# Tuning a minibinder against a DUF3945 protein

A tyrosine sits on a strand in our target, a DUF3945 domain-containing protein, offering a binder both an aromatic ring to lean on and a hydroxyl to hydrogen-bond with. The site around it includes a loop with a leucine among charged neighbours, and another loop bearing a second tyrosine.

The target sequence: MNLTGSVNLLKLEKAGIATIKNKKCVVIPIEENDLYVSMDENLKAKAVYLNVNINERREPSQYGNTHYCKQYLSKQYKDANKAEAEAKSKVYLGDFKPYEFEGSGNAAATVDAPVVQVDDDSLPF

The starting binder, 81 residues in three helices: SVMIELAERYEAIQAKLRAAITEEPIRELEAFLREIEASYEELKADPDPDNPGDVKMLKDLASPIRNVRRYLVELRRRLAQ

In silico complex, binder last:
Amino acid sequence: MNLTGSVNLLKLEKAGIATIKNKKCVVIPIEENDLYVSMDENLKAKAVYLNVNINERREPSQYGNTHYCKQYLSKQYKDANKAEAEAKSKVYLGDFKPYEFEGSGNAAATVDAPVVQVDDDSLPF
Amino acid sequence: SVMIELAERYEAIQAKLRAAITEEPIRELEAFLREIEASYEELKADPDPDNPGDVKMLKDLASPIRNVRRYLVELRRRLAQ
């Protein structure tokens, strides 16, 4: 099953928009949000990860969202930041719904039928 | 972040070694290596099975450990000259 959806980056702690060297940037504090910075053998950053859980809803939302996204927090973060971790456990970062690739293994005639389109942006905001 | 703190310490030690290969920054690098190795062994022994970051961190620590070990062998050889 394929899912489509969005993640709201500004729901991350102290995230904001700033201008840096004449470019508008989303700025996300690394340690406050338990971001994992992956390094190469010379300890130069090569990736930054936000760990998440994507969980199935009991019932689809009114917009057809079947899954929701929450931050997964490391044990180290939770042990050192109990109040912040409690607050973050209640934050929904995003919502997701099924995405169908209608062209896969199917004739063009299916495209002509009354088809529920997957491109609808029906996020629960 | 542990990885960022390690990266900053490593860069500071390298800056000293670029200036001069002397005993003090080499000892700092040896202490740094012991800390990485301890972190690696601690993580390897008790990983959080639900944390996808622990697997990444094990891999991210293993390569620098090998790299720093080789670097220390060369630095000690050069200091002895």

All structures and binding outcomes here come from computer predictions of the complex, with nothing measured in a lab.

At the start, binder helices 1 and 3 meet the target's Y36 strand and L43 loop, while the binder loop leading into helix 3 reaches target Y72. Each mutant is built on the running best and compared with it.

## 1. What does N51H do in the binder's loop?

Binder N51 rests against target Y72 and hydrogen-bonds to it through its own backbone. With histidine here, predicted binding is greatly improved, and N51H joins the running best.

H51 contacts target N51, Y72 and S74, and hydrogen-bonds to the backbones of Y72 and S74. Binder D46 gains a salt bridge to target K75 and binder G53 a backbone hydrogen bond to target N51, though binder D50 loses its bond to Y72. The imidazole probably suits this spot because it combines a flat packing surface with polar nitrogens.

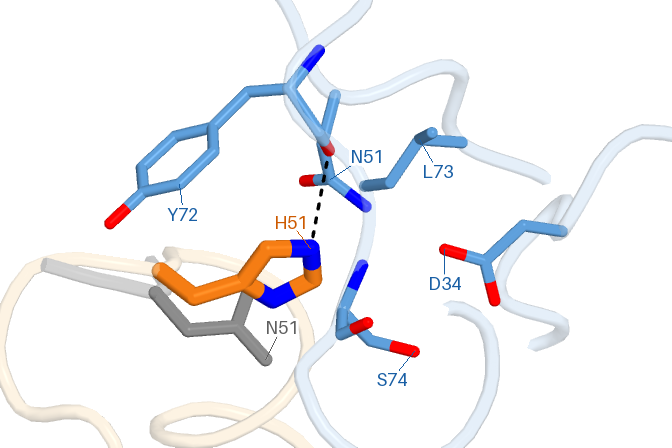
N51H beside target N51, Y72 and S74, with the old side chain gray, the new one orange and target residues blue. Here and below, any dashes link polar atoms that lie close in one sampled model; the discussion ignores those that don't recur across predictions.

## 2. How does F32D affect helix 2?

Binder F32 lies against target L43. The aspartate mutant is predicted to bind far worse, and it cannot be placed on the target with confidence. A short, charged side chain is a poor partner for leucine, and losing the ring may also unsettle the binder's fold.

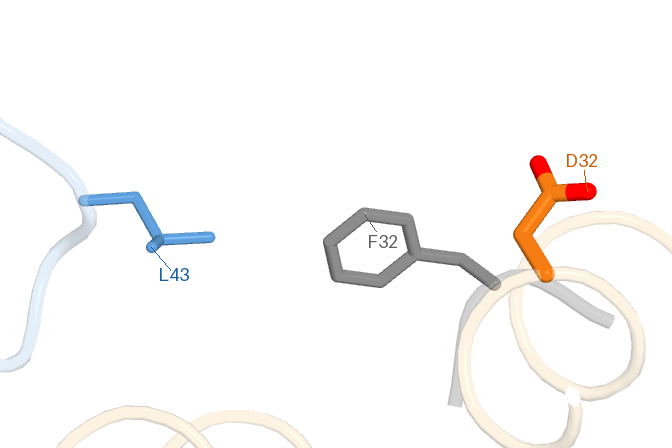
F32D near target L43, with the mutant laid onto the earlier design's pose.

## 3. What happens when D50N removes a charge?

Binder D50 touches target Y72. Swapping it for asparagine leaves predicted binding essentially unchanged, so D50 stays. N50 makes the same contact, which suggests that this contact doesn't depend on a negative charge.

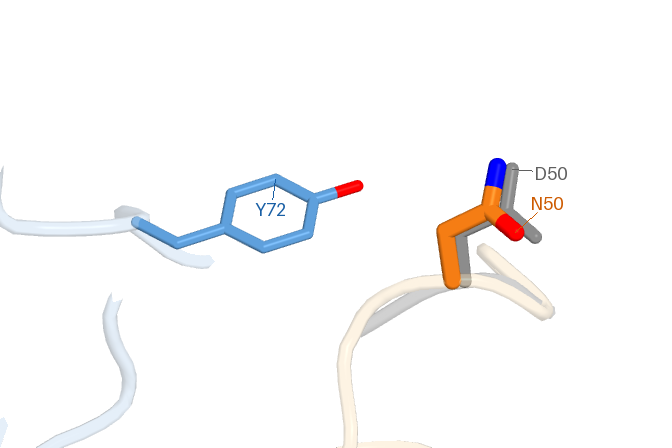
D50N next to target Y72.

## 4. What does N67Y bring to helix 3?

In the running best, binder N67 hydrogen-bonds to the backbone of target E41. With tyrosine, the modelled interaction gets much weaker.

Y67 finds no stable partner, and binder S63 and P64 both lose touch with target E41. The ring is probably too long to reproduce the amide's bond and may ease the helix away from the loop.

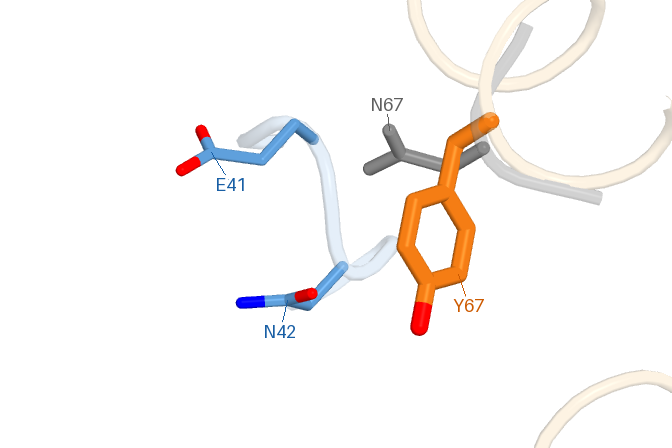
N67Y alongside target E41 and N42.

## 5. How does K56F fare among tyrosines?

Binder K56 lies against target Y36 and Y49. Predicted affinity decreases sharply with phenylalanine in its place.

F56 keeps Y36 but loses Y49, and the backbone bond from binder G53 to target N51 disappears. Reaching both tyrosines may be what counts here, and this particular ring doesn't manage it.

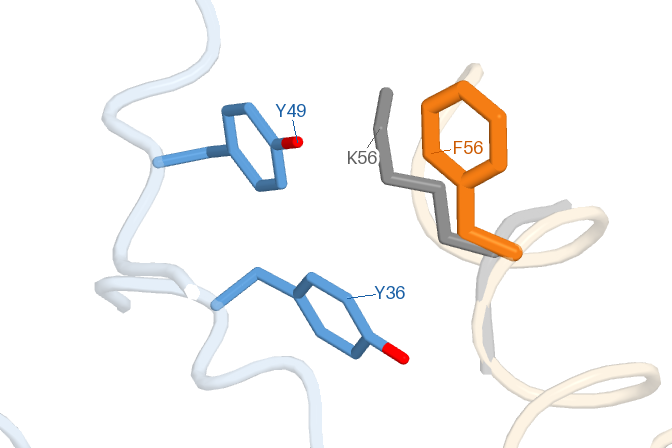
K56F with target Y36 and Y49.

## 6. What difference does D60N make?

Binder D60 hydrogen-bonds to target Y36, S38 and the backbone of M39. Although asparagine is nearly the same shape, the mutant is predicted to bind far more weakly, and no reliable bound arrangement emerges.

A carboxylate accepts hydrogen bonds at both oxygens, whereas an amide replaces one with a donor. That change, along with the lost charge, probably breaks the network.

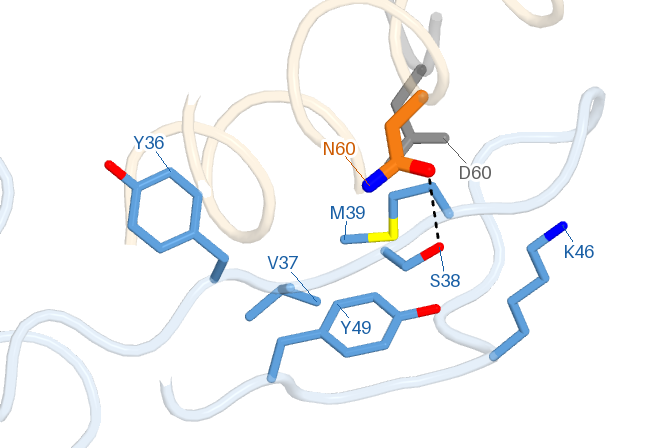
D60N among target residues including Y36, S38 and M39.

## 7. What follows when K59A trims a side chain?

Binder K59 has no lasting contact with the target. Predicted binding is about the same with alanine, and the running best keeps its lysine. A59 doesn't engage the target either, so this position seems to lie outside the interface despite being next to D60.

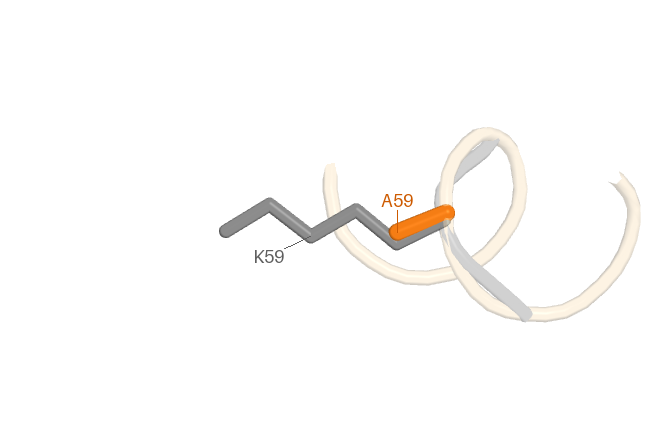
K59A, with no target residue close enough to be drawn.

## 8. How does S1N affect the tip of the chain?

Binder S1 sits against target E31 and bonds to it through its own backbone. With asparagine, predicted binding is reduced.

N1 hydrogen-bonds to the backbone of target L35 instead. The new bond apparently doesn't repay the loss of E31, which the smaller serine may approach more easily.

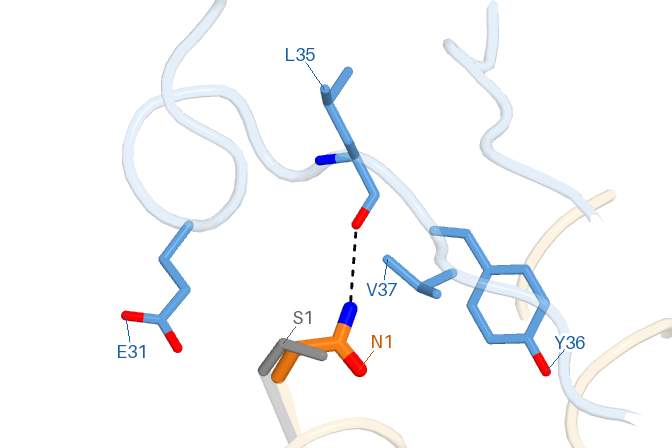
S1N near target E31 and L35.

## 9. What happens when A7Y adds a ring?

The methyl group of binder A7 nestles against target M39 and L43. The tyrosine mutant is predicted to bind much worse.

Its position on the target is too uncertain to read contacts from. The likeliest explanation is crowding, since a gap that fits alanine may have no room for a ring.

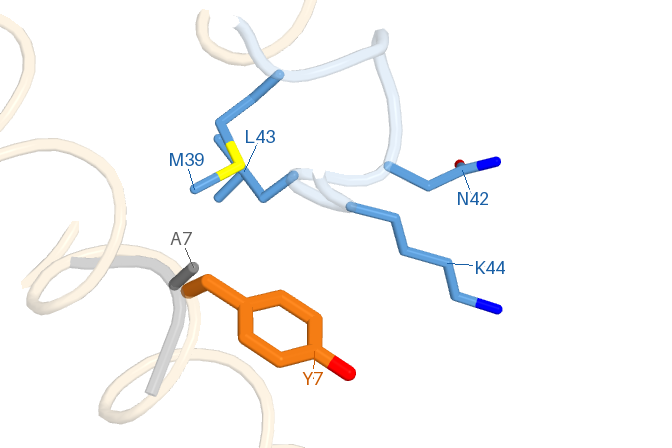
A7Y facing target M39 and L43.

## 10. What does reversing a charge with D50K do?

Binder D50, resting on target Y72, now becomes lysine. Predicted affinity decreases.

K50 still touches Y72, so the contacts don't explain the drop. Given that neutral asparagine is tolerated, one possibility is that a positive charge is unwelcome in the region of target K75.

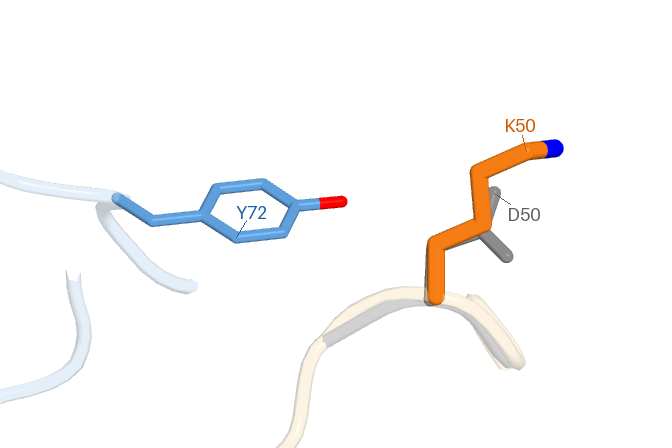
D50K beside target Y72.

## 11. How does helix 1 respond to M3Y+A7Q?

Binder M3 contacts target Y36 and M39, while binder A7 contacts M39 and L43. The modelled interaction gets far weaker with this pair, and there is no trustworthy model of the complex.

Both substitutions add bulk and polarity around target M39. That fits the crowding suspected for A7Y, but neither can be singled out.

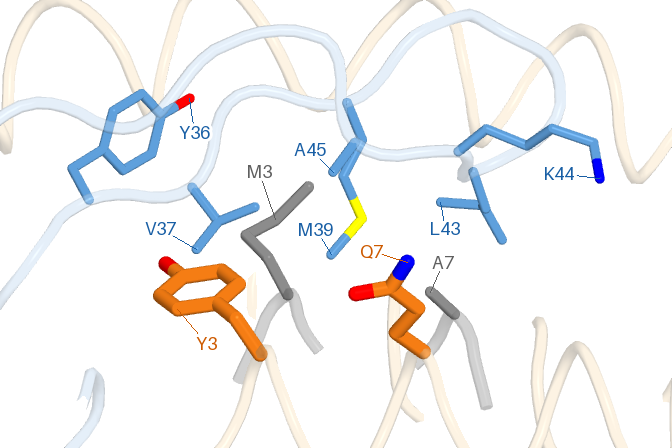
M3Y+A7Q around target Y36, M39 and L43.

## 12. What does P52V+G53E do at the start of helix 3?

Binder P52 leans on target N51 and Y72, and the backbone of binder G53 bonds to target N51. Together, the substitutions greatly reduce predicted binding.

V52 only grazes target N51. E53 reaches target Y36 but sits near another acid, target D34. Binder H51 and K56 gain hydrogen bonds, yet binder D46 loses target K75, and binder D48 and D50 lose Y72. Charge repulsion and a reshaped loop could both contribute.

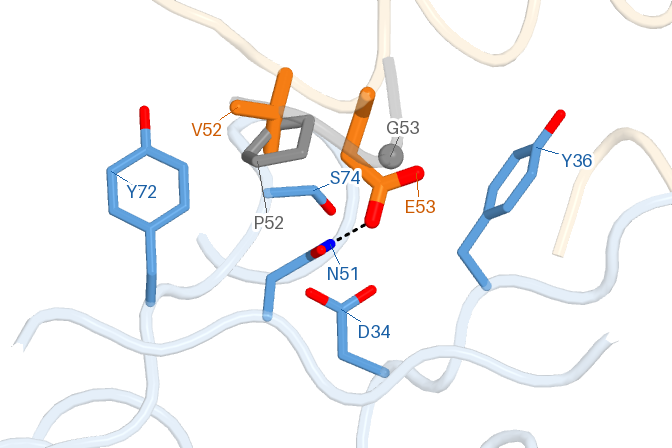
P52V+G53E with target D34, Y36, N51 and Y72.

## 13. What comes of H51I+S63H?

Binder H51 contacts target N51, Y72 and S74, bonding to the backbone of the latter two, and binder S63 touches target E41. This mutant is predicted to bind much more weakly.

H63 still meets E41, but I51 has only a bond from its backbone to Y72. The binder's loop acids also change partners, with D48 replacing D46 at target K75. Isoleucine's inability to make side-chain hydrogen bonds is a plausible cause, though S63H may share the blame.

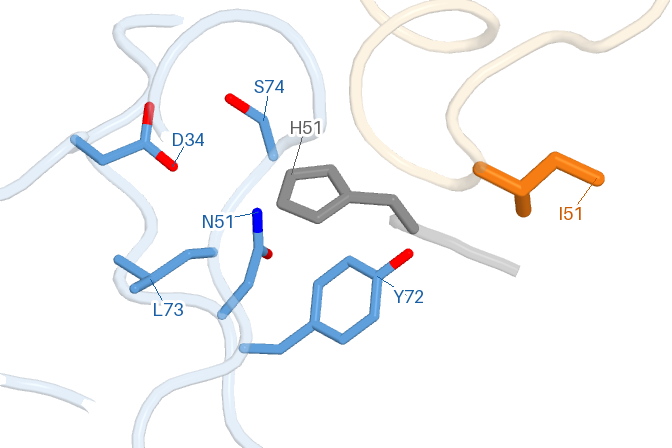
H51I near target N51, Y72 and S74.

## 14. What happens when G53N adds a side chain?

Binder G53 meets target N51 through a backbone hydrogen bond. With asparagine, the modelled interaction gets weaker.

N53 touches target Y36 and bonds to target N51, but binder D46 loses its salt bridge to target K75, and binder D48 and D50 let go of Y72. The same losses appear with P52V+G53E, hinting that glycine lets the preceding loop settle against the target.

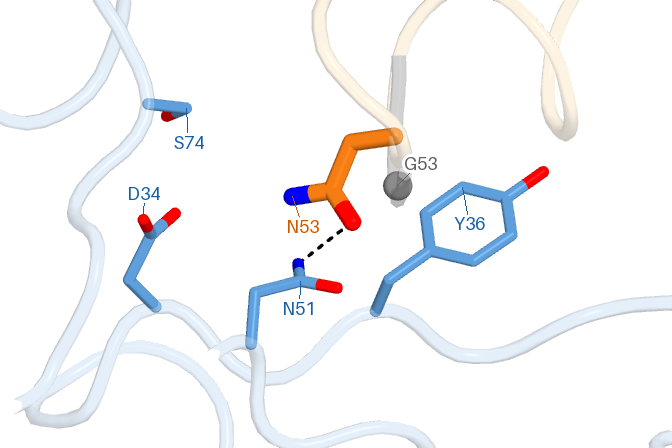
G53N beside target D34, Y36 and N51.

## 15. How does K56R+P64I change helix 3?

Binder K56 spans target Y36 and Y49, and binder P64 rests on target E41 and L43. The mutant is predicted to bind more tightly, and both substitutions join N51H in the running best.

R56 and I64 keep those partners. Binder N67 now leans on target E41 and binder R70 forms a salt bridge with it, while binder S63 loses contact. Arginine offers tyrosines a broad, flat group, and isoleucine may relieve a proline's distortion of the helix while covering L43. Either or both could account for the gain.

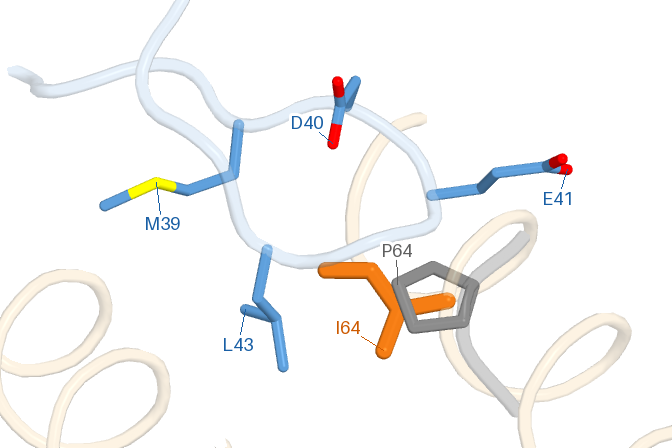
P64I next to target E41 and L43.

## 16. What do the tyrosines of H51Y+R56Y do?

Binder H51 engages target N51, Y72 and S74, and binder R56 lies against target Y36 and Y49. Predicted affinity is about level, so the running best stands.

Y51 touches the same residues plus target L73, trading the bonds to the target backbone for one to target N51. Y56 reaches both tyrosines, as F56 does not. The salt bridges from binder E11 and D46 to target K44 and K75 vanish, so gains and losses may cancel.

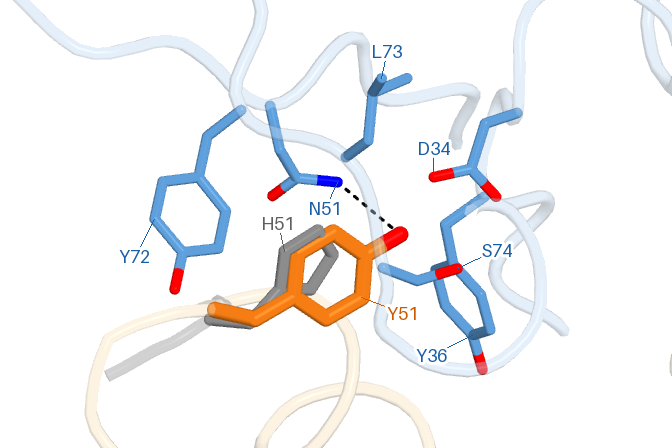
H51Y among target N51, Y72, L73 and S74.

## 17. What does L6Q do at the edge of the interface?

Binder L6 only brushes target L43. The glutamine mutant is predicted to bind worse.

Q6 is just as peripheral, but binder M3 loses target Y36 and binder Y10 loses target N42. Leucine may help indirectly, by holding helix 1 and its side chains in position.

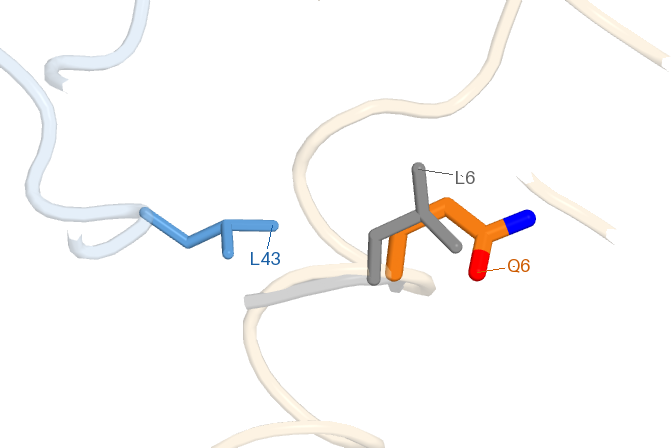
L6Q near target L43.

## 18. How does M57Y sit against the strand?

Binder M57 presses against target Y36. With tyrosine, predicted affinity decreases steeply.

Y57 still touches Y36, so the contacts offer no explanation. Flexible methionine may mould itself to this spot in a way that a rigid ring cannot.

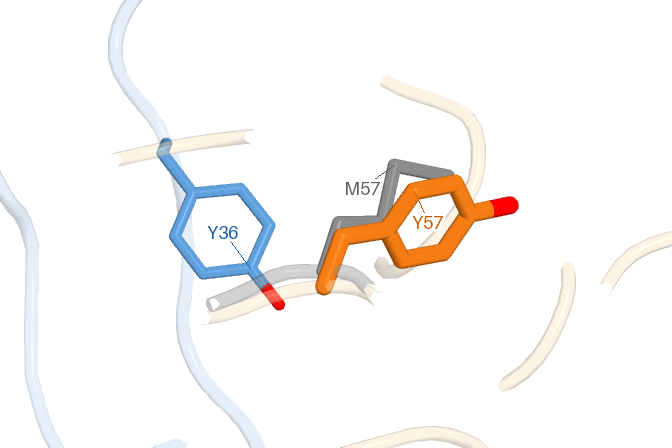
M57Y against target Y36.

## 19. What does combining D50Y+G53N do?

Binder D50 rests on target Y72, and in the current running best, binder G53 only skims target Y36 and N51. Predicted binding is reduced for the pair.

Y50 bonds to Y72 through its backbone, N53 touches Y36, and both N53 and binder R56 bond to target N51. However, binder Y10, E11 and D46 lose target N42, K44 and K75, respectively. The result resembles that of G53N alone, though the share due to D50Y is unknown.

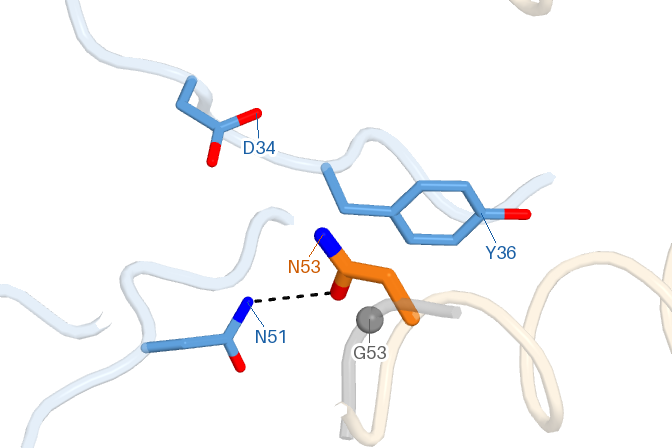
G53N with target D34, Y36 and N51.

## What this target wants from a binder

The overall best design is N51H+K56R+P64I. It is predicted to bind far better than the start, with a confidently modelled interface.

Its sequence: SVMIELAERYEAIQAKLRAAITEEPIRELEAFLREIEASYEELKADPDPDHPGDVRMLKDLASIIRNVRRYLVELRRRLAQ

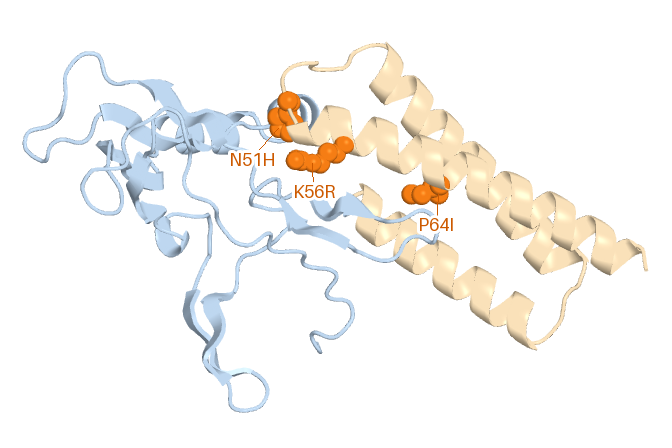
The final complex, with the target pale blue, the binder pale orange and the side chains of N51H, K56R and P64I as orange spheres.

At the target's Y36 strand, the predictions favor aspartate at binder position 60 to accept hydrogen bonds, methionine at 57, and a side chain at 56 that reaches both target Y36 and Y49, as arginine does.

Around target M39 and L43, they favor a close hydrophobic fit: small A7, supported by binder M3, Y10, F32 and I64, with L6 at the edge. The evidence for I64 is shared with R56. Polar contacts border this patch, with binder N67 bonding to target E41 and N42, and binder R70 and E11 pairing with target E41 and K44.

At the target's Y72 loop, they favor a ring that can hydrogen-bond at binder position 51, with histidine the best supported, followed by proline and glycine at 52 and 53.

The predictions argue against bulk at binder positions 7 and 67, a tyrosine at 57, an acid at 32, a lysine at 50 and an amide at 1, 6 or 60. They also disfavor the side chains tried at 53, which gain local contacts while the neighbouring loop loses its own.